Scientist: The target is a RelE/ParE family toxin from Candidatus Micrarchaeota: MYGIEFDSAWDRYFEKLAPDIQKRIWKKILRIKDGLPGRHLHYGIDYFVEEVGQYRVCYKSFEVKKVRRLYFVGDHKEYEKWMRGL

The starting binder is a nanobody: QVKLEESGGGSVQTGGSLRLTCAASGRISSDHTMGWFRQAPGKEREFVSGITWSGSIRGYADSVKGRFTISRDNAKNTVDLQMNSLKPEDTAIYYCAAGRARGSMSIESKYDYWGQGTQVTVSS

The two are predicted to dock like this:
Amino acid sequence: MYGIEFDSAWDRYFEKLAPDIQKRIWKKILRIKDGLPGRHLHYGIDYFVEEVGQYRVCYKSFEVKKVRRLYFVGDHKEYEKWMRGL
Amino acid sequence: QVKLEESGGGSVQTGGSLRLTCAASGRISSDHTMGWFRQAPGKEREFVSGITWSGSIRGYADSVKGRFTISRDNAKNTVDLQMNSLKPEDTAIYYCAAGRARGSMSIESKYDYWGQGTQVTVSS
Repeated sequence: MYGIEFDSAWDRYFEKLAPDIQKRIWKKILRIKDGLPGRHLHYGIDYFVEEVGQYRVCYKSFEVKKVRRLYFVGDHKEYEKWMRGL
Repeated sequence: QVKLEESGGGSVQTGGSLRLTCAASGRISSDHTMGWFRQAPGKEREFVSGITWSGSIRGYADSVKGRFTISRDNAKNTVDLQMNSLKPEDTAIYYCAAGRARGSMSIESKYDYWGQGTQVTVSS
């Protein structure tokens, strides 16, 4: 079980989503809180990614603090753009 | 109907600390989010911090991250904002708010209930 924190930019990405997608992303957030094993993005980049249909949720997991911080959510195109800006 | 009352405001020197408390009465469900907003004279009201009523999900504005901590007291049905390392730019009226803002916390229009506000003043 983890504490969840929203990065300051999270709301800007989340609020772009249609209400039905927001509901599905919310359910995934609750799974991430419960300790869902995530796919690590790349060697040397400390992000995990979860998929919800065509959407991606990106977060960091801080194991000592037991906190997962959510940074991004968006469709595949927005995800690739976000990734390139890392 | 939900009623919110803030307490703990006051004056403090730069670098000091204050703890704000928001007491909630009425029906609050686990899917409510409680938020703190603040408004300095001549400025728009801005998001400070939020917490789900369950206490498991939190959010902070960049300007307060690392200095402010939001927490929930299940026994007292309160939400607290611990404000450390206070600066003059933290001077504002602080409002407690409640609403069903699942998945995001900073959107004012999602908050249905608001307290009267409590003044926080940080002197040089």

How does it sit?

Colleague: With each chain numbered sequentially, its CDR2 loop pairs backbones with target Ile4 and Phe6, while binder Ile57 rests against both and Trp26. CDR3 covers target Asp11, Phe14 and Glu15, and framework residues reach target Asp7 and Ser8. These structures and all the outcomes are computed, so they are plausible guesses rather than measurements.

Scientist: What happens with G59V, S106P and K110R in the binder?

Colleague: That ranks far lower, with no reliable pose. Binder Ser106 hydrogen-bonds to target Asp11 through backbone and side chain, and proline can donate neither bond. Enlarging Gly59 beside target Phe6, or altering Lys110's salt bridge to target Glu15, may also contribute.

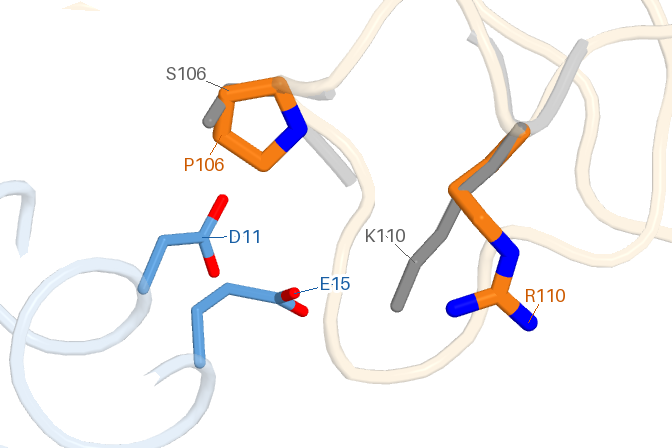
S106P and K110R on the earlier pose near target Asp11 and Glu15, with old side chains gray, new ones orange and target residues blue. The close-ups each come from a single predicted structure, whose polar contacts are dashed; a bond that most other predictions lack is treated as absent in the text.

Scientist: And R102E with I107R?

Colleague: It also ranks far below the start and cannot be placed confidently. Binder Arg102 lay against target Trp26, and Ile107 against target Glu15. Either new charge could disturb that packing.

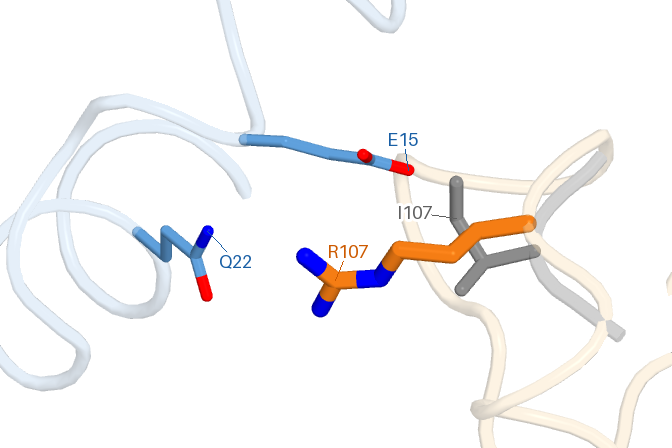
I107R near target Glu15 and Gln22.

Scientist: What about R58T, G103P and S104D?

Colleague: The ranking is much lower, and the pose uncertain. Proline may distort the backbone where binder Gly103 bonded to target Trp10, and Asp104 would put negative charge beside the target's acidic Asp11 and Glu15.

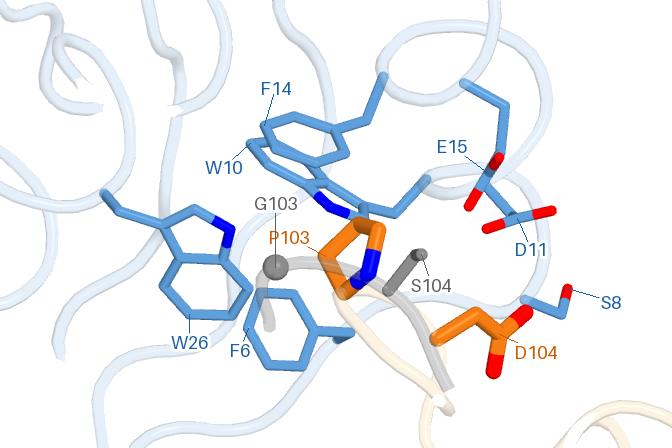
G103P and S104D near target Trp10, Asp11, Phe14 and Glu15.

Scientist: How do S56G and S104G fare?

Colleague: This design ranks higher and becomes the current lead. Binder Gly104 trades serine's packing for a backbone hydrogen bond to target Glu15. Position 56 loses its bond to target Ile4, and Gly103 its bond to target Trp10, but Gly55 gains one to target Lys33. Perhaps the glycines let the loops settle more comfortably.

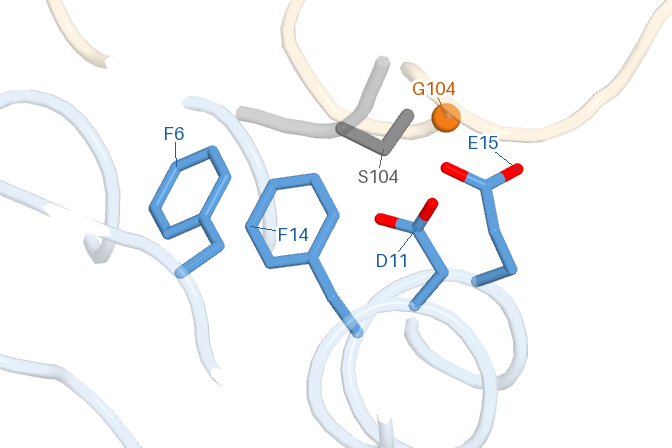
S104G near target Asp11, Phe14 and Glu15.

Scientist: What of G55Y, I57P and G103M?

Colleague: They rank far lower, without a dependable pose. Proline could disrupt binder Ile57's fit against target Ile4, Phe6 and Trp26, and both glycines give way to bulk that may not fit.

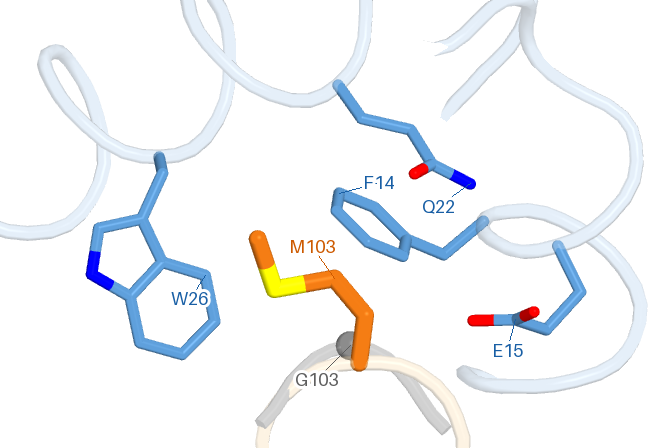
G103M on the earlier pose near target Phe14, Glu15, Gln22 and Trp26.

Scientist: And G55K with R102L?

Colleague: The pair ranks higher, and both are kept. Binder Lys55 exchanges the backbone bond to target Lys33 for packing against target Leu30, while Leu102 takes arginine's place on target Trp26. Either could offer useful nonpolar contact.

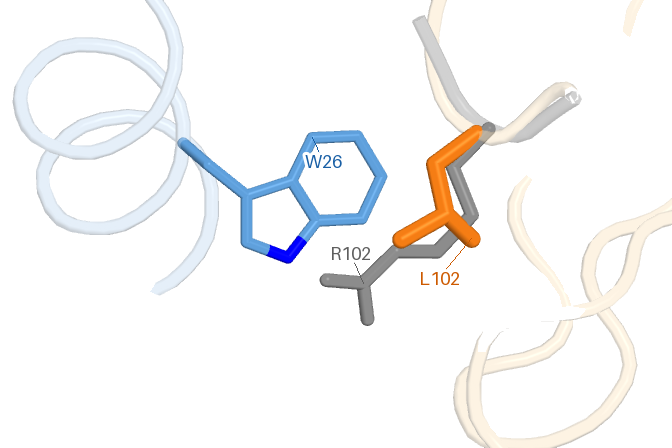
R102L beside target Trp26.

Scientist: What does L102N do alone?

Colleague: It ranks far lower. Asparagine still touches target Trp26, so the contacts don't explain the drop. Being both short and polar, it may cover the ring poorly.

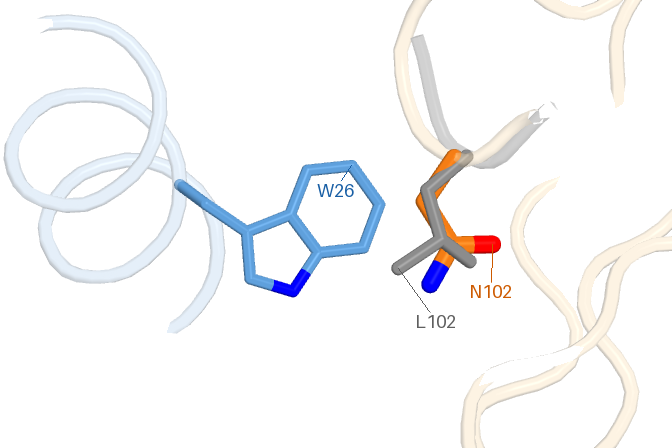
L102N beside target Trp26.

Scientist: How about I57L, L102Y and I107L?

Colleague: Together they rank higher, giving a new lead. Binder Leu57 adds target Leu30 to its contacts, Tyr102 reaches target Lys23 as well as Trp26, and Leu107 stays against target Glu15. Binder Thr52 now meets Trp26 too. The broader packing may outweigh a lost salt bridge between binder Arg58 and target Glu5.

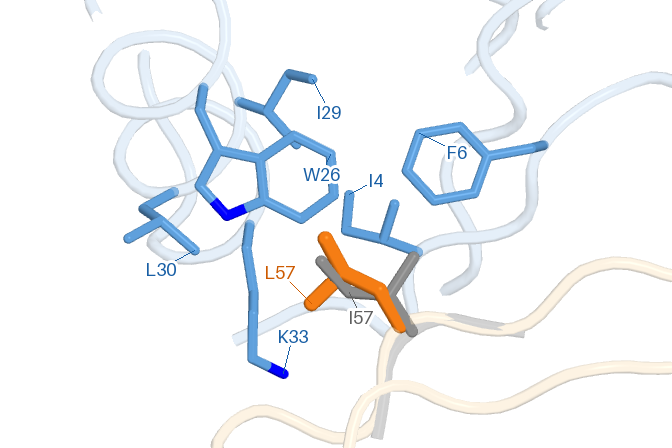
I57L among target Ile4, Phe6, Trp26 and Leu30.

Scientist: And L57I, G59S and Y102E?

Colleague: That ranks far below the current lead, with no trustworthy pose. Glutamate may be a poor substitute for binder Tyr102 against target Trp26, but the other two changes, both near target Phe6, could share the blame.

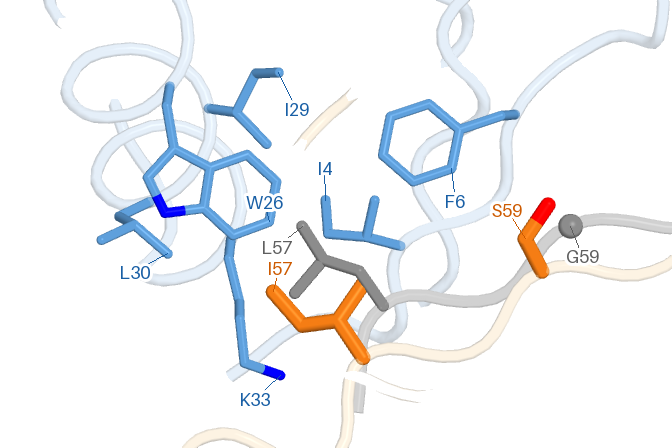
L57I and G59S near target Ile4, Phe6, Trp26 and Leu30.

Scientist: What comes of L57Q with G103I?

Colleague: A much lower rank, and no clear placement. Glutamine brings a polar amide to the hydrophobic patch that binder Leu57 occupied. Isoleucine may crowd the spot where binder Gly103 just grazed target Phe14 and Trp26.

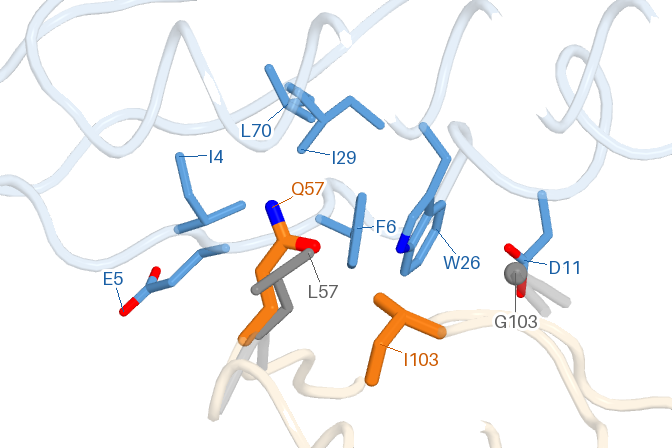
L57Q and G103I on the earlier pose near target Ile4, Phe6, Asp11 and Trp26.

Scientist: And K55Y with Y102W?

Colleague: This ranks lower. Binder Tyr55 still meets target Leu30, and Trp102 keeps target Trp26 while swapping Lys23 for Gln22. Such similar contacts leave the reason unclear.

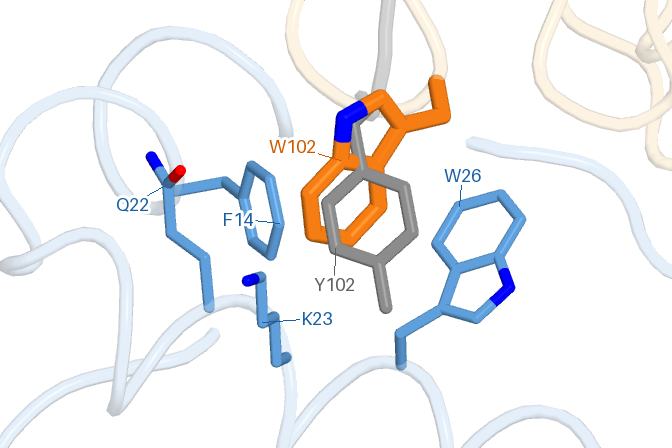
Y102W near target Gln22, Lys23 and Trp26.

Scientist: What about R58L and G104P?

Colleague: They rank lower too. Binder Leu58 keeps the backbone pairing and touches target Glu5. Pro104 packs against the target's helix but lacks glycine's backbone bonds to Asp11 and Glu15, a plausible cost. Binder Leu107 and Lys110 also let go of target Glu15, and Lys55 of target Leu30.

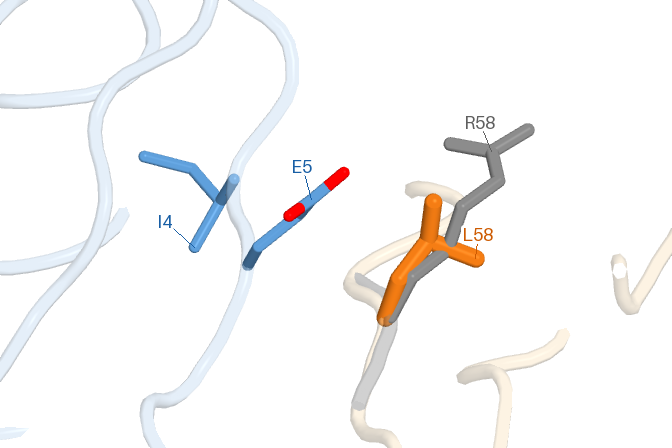
R58L beside target Ile4 and Glu5.

Scientist: And R58Y by itself?

Colleague: It ranks higher and is carried forward. Binder Tyr58 retains the backbone bonds to target Ile4 and Phe6 and adds packing against Ile4 and Glu5. Its ring probably reinforces the pairing along this strand, although binder Tyr102 loses touch with target Lys23.

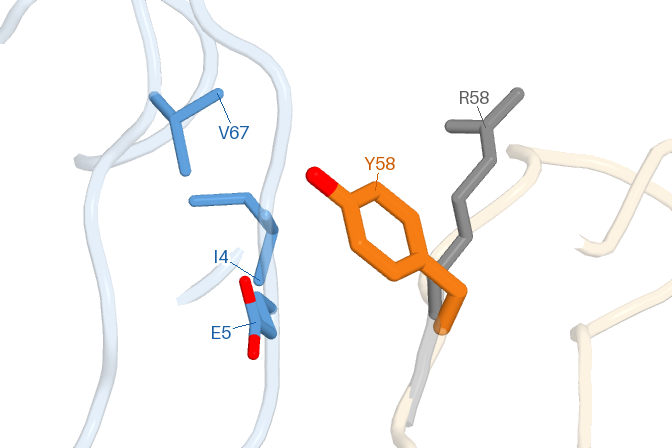
R58Y near target Ile4, Glu5 and Val67.

Scientist: How do Y102L and G103Y do?

Colleague: The design ranks lower. Binder Leu102 stays on target Trp26, and Tyr103 gains packing with target Phe14, Gln22 and Trp26. Yet binder Thr52 leaves Trp26, Lys55 leaves target Leu30, and Gly104 loses its bond to target Asp11, suggesting that the added bulk shifts the loops.

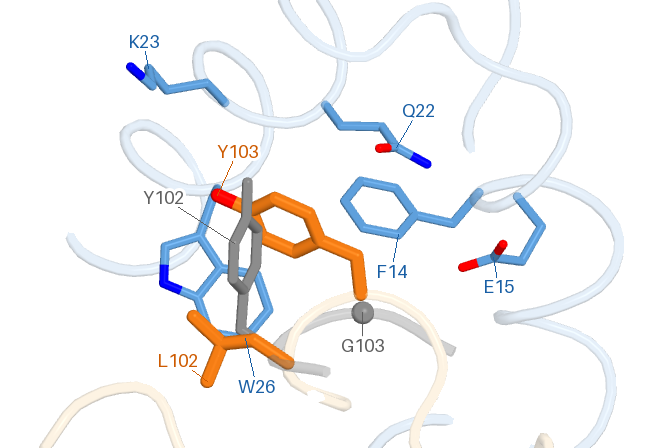
G103Y and Y102L near target Phe14, Gln22 and Trp26.

Scientist: What does Y102Q do?

Colleague: It ranks higher, becoming the current lead. Binder Gln102 lies against target Trp26 as tyrosine did, so the contacts don't account for the gain. Polarity is evidently acceptable here, and glutamine's extra methylene may let it fit the ring better than asparagine.

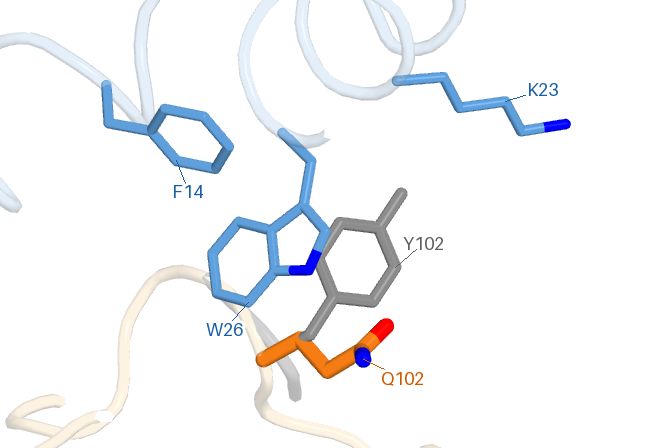
Y102Q near target Phe14, Lys23 and Trp26.

Scientist: And M105K?

Colleague: That ranks far lower, with no settled pose. Binder Met105 sat against target Phe6 and made a backbone bond to target Asp11. Lysine would probably bury a charge against the aromatic ring.

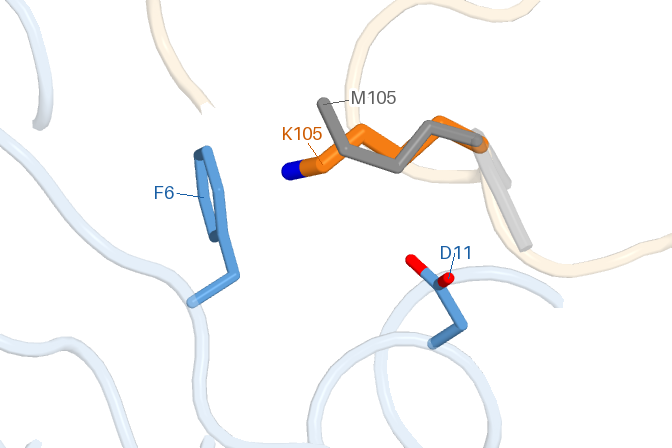
M105K near target Phe6 and Asp11.

Scientist: What about S106K?

Colleague: It ranks much lower, and its placement is unreliable. Lysine might seem suited to target Asp11, but binder Ser106 already bonded to it through both backbone and hydroxyl. A long side chain probably cannot reproduce that close geometry.

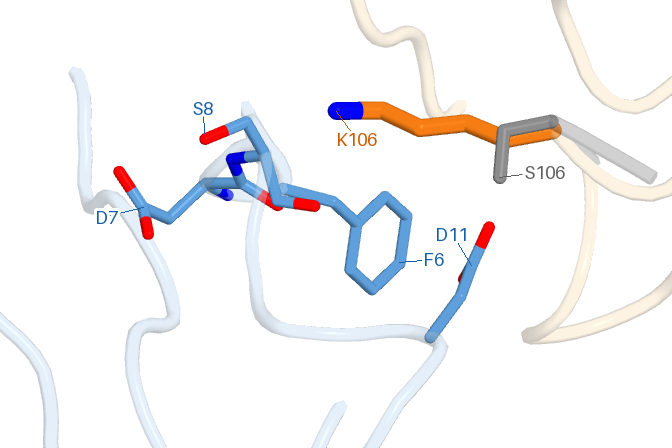
S106K near target Asp7, Ser8 and Asp11.

Scientist: And L57Y, L107N and K110Y?

Colleague: These rank far lower, with no convincing pose. Tyrosine may be too large for binder Leu57's place among target Ile4, Phe6 and Trp26. The other changes remove the leucine that packed against target Glu15 and the charge that paired with it.

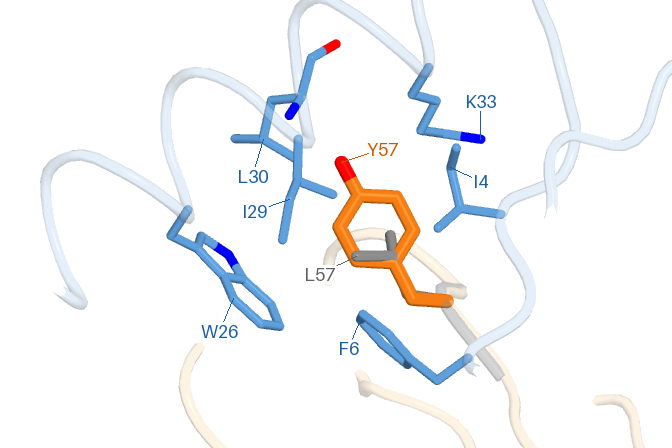
L57Y on the earlier pose near target Ile4, Phe6, Trp26 and Leu30.

Scientist: Which design is best overall?

Colleague: The one carrying G55K, S56G, I57L, R58Y, R102Q, S104G and I107L. It ranks far higher than the start, with a confidently predicted interface: QVKLEESGGGSVQTGGSLRLTCAASGRISSDHTMGWFRQAPGKEREFVSGITWSKGLYGYADSVKGRFTISRDNAKNTVDLQMNSLKPEDTAIYYCAAGRAQGGMSLESKYDYWGQGTQVTVSS

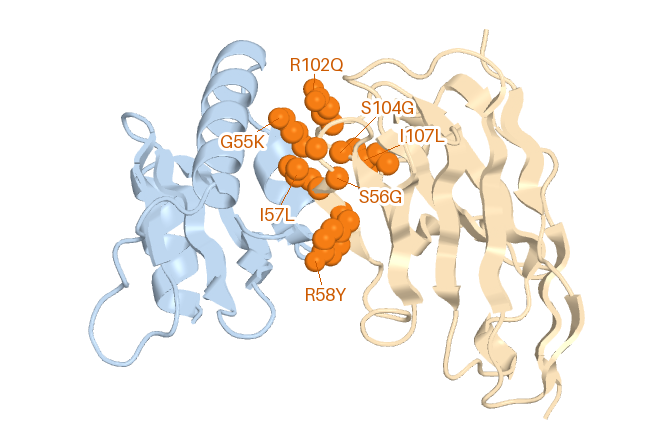
The final complex, with the target pale blue, the binder pale orange and side chains that differ from the start as orange spheres.

Scientist: So what does this target want from a binder?

Colleague: In CDR2, the predictions favor backbone pairing with target Ile4 and Phe6, with tyrosine at binder position 58 packing along that strand. They favor a medium aliphatic residue at 57 and methionine at CDR3 position 105 for the hydrophobic patch around target Phe6. Binder Thr52 and Gln102 cover target Trp26, and Lys55 meets target Leu30.

Against target Asp11 and Glu15, they favor small binder residues making close hydrogen bonds, Gly104 and Ser106, supported by Leu107's packing and Lys110's salt bridge. Framework Asp62 and Lys65 hold target Ser8 and Asp7.

Single changes give the clearest evidence: in the binder, prefer Tyr58 and Gln102, and avoid asparagine at 102 and lysine at 105 or 106. Prolines in the contact loops, bulk at 103, glutamate at 102 and polar or aromatic residues at 57 also look unfavorable, though they appear only alongside other changes.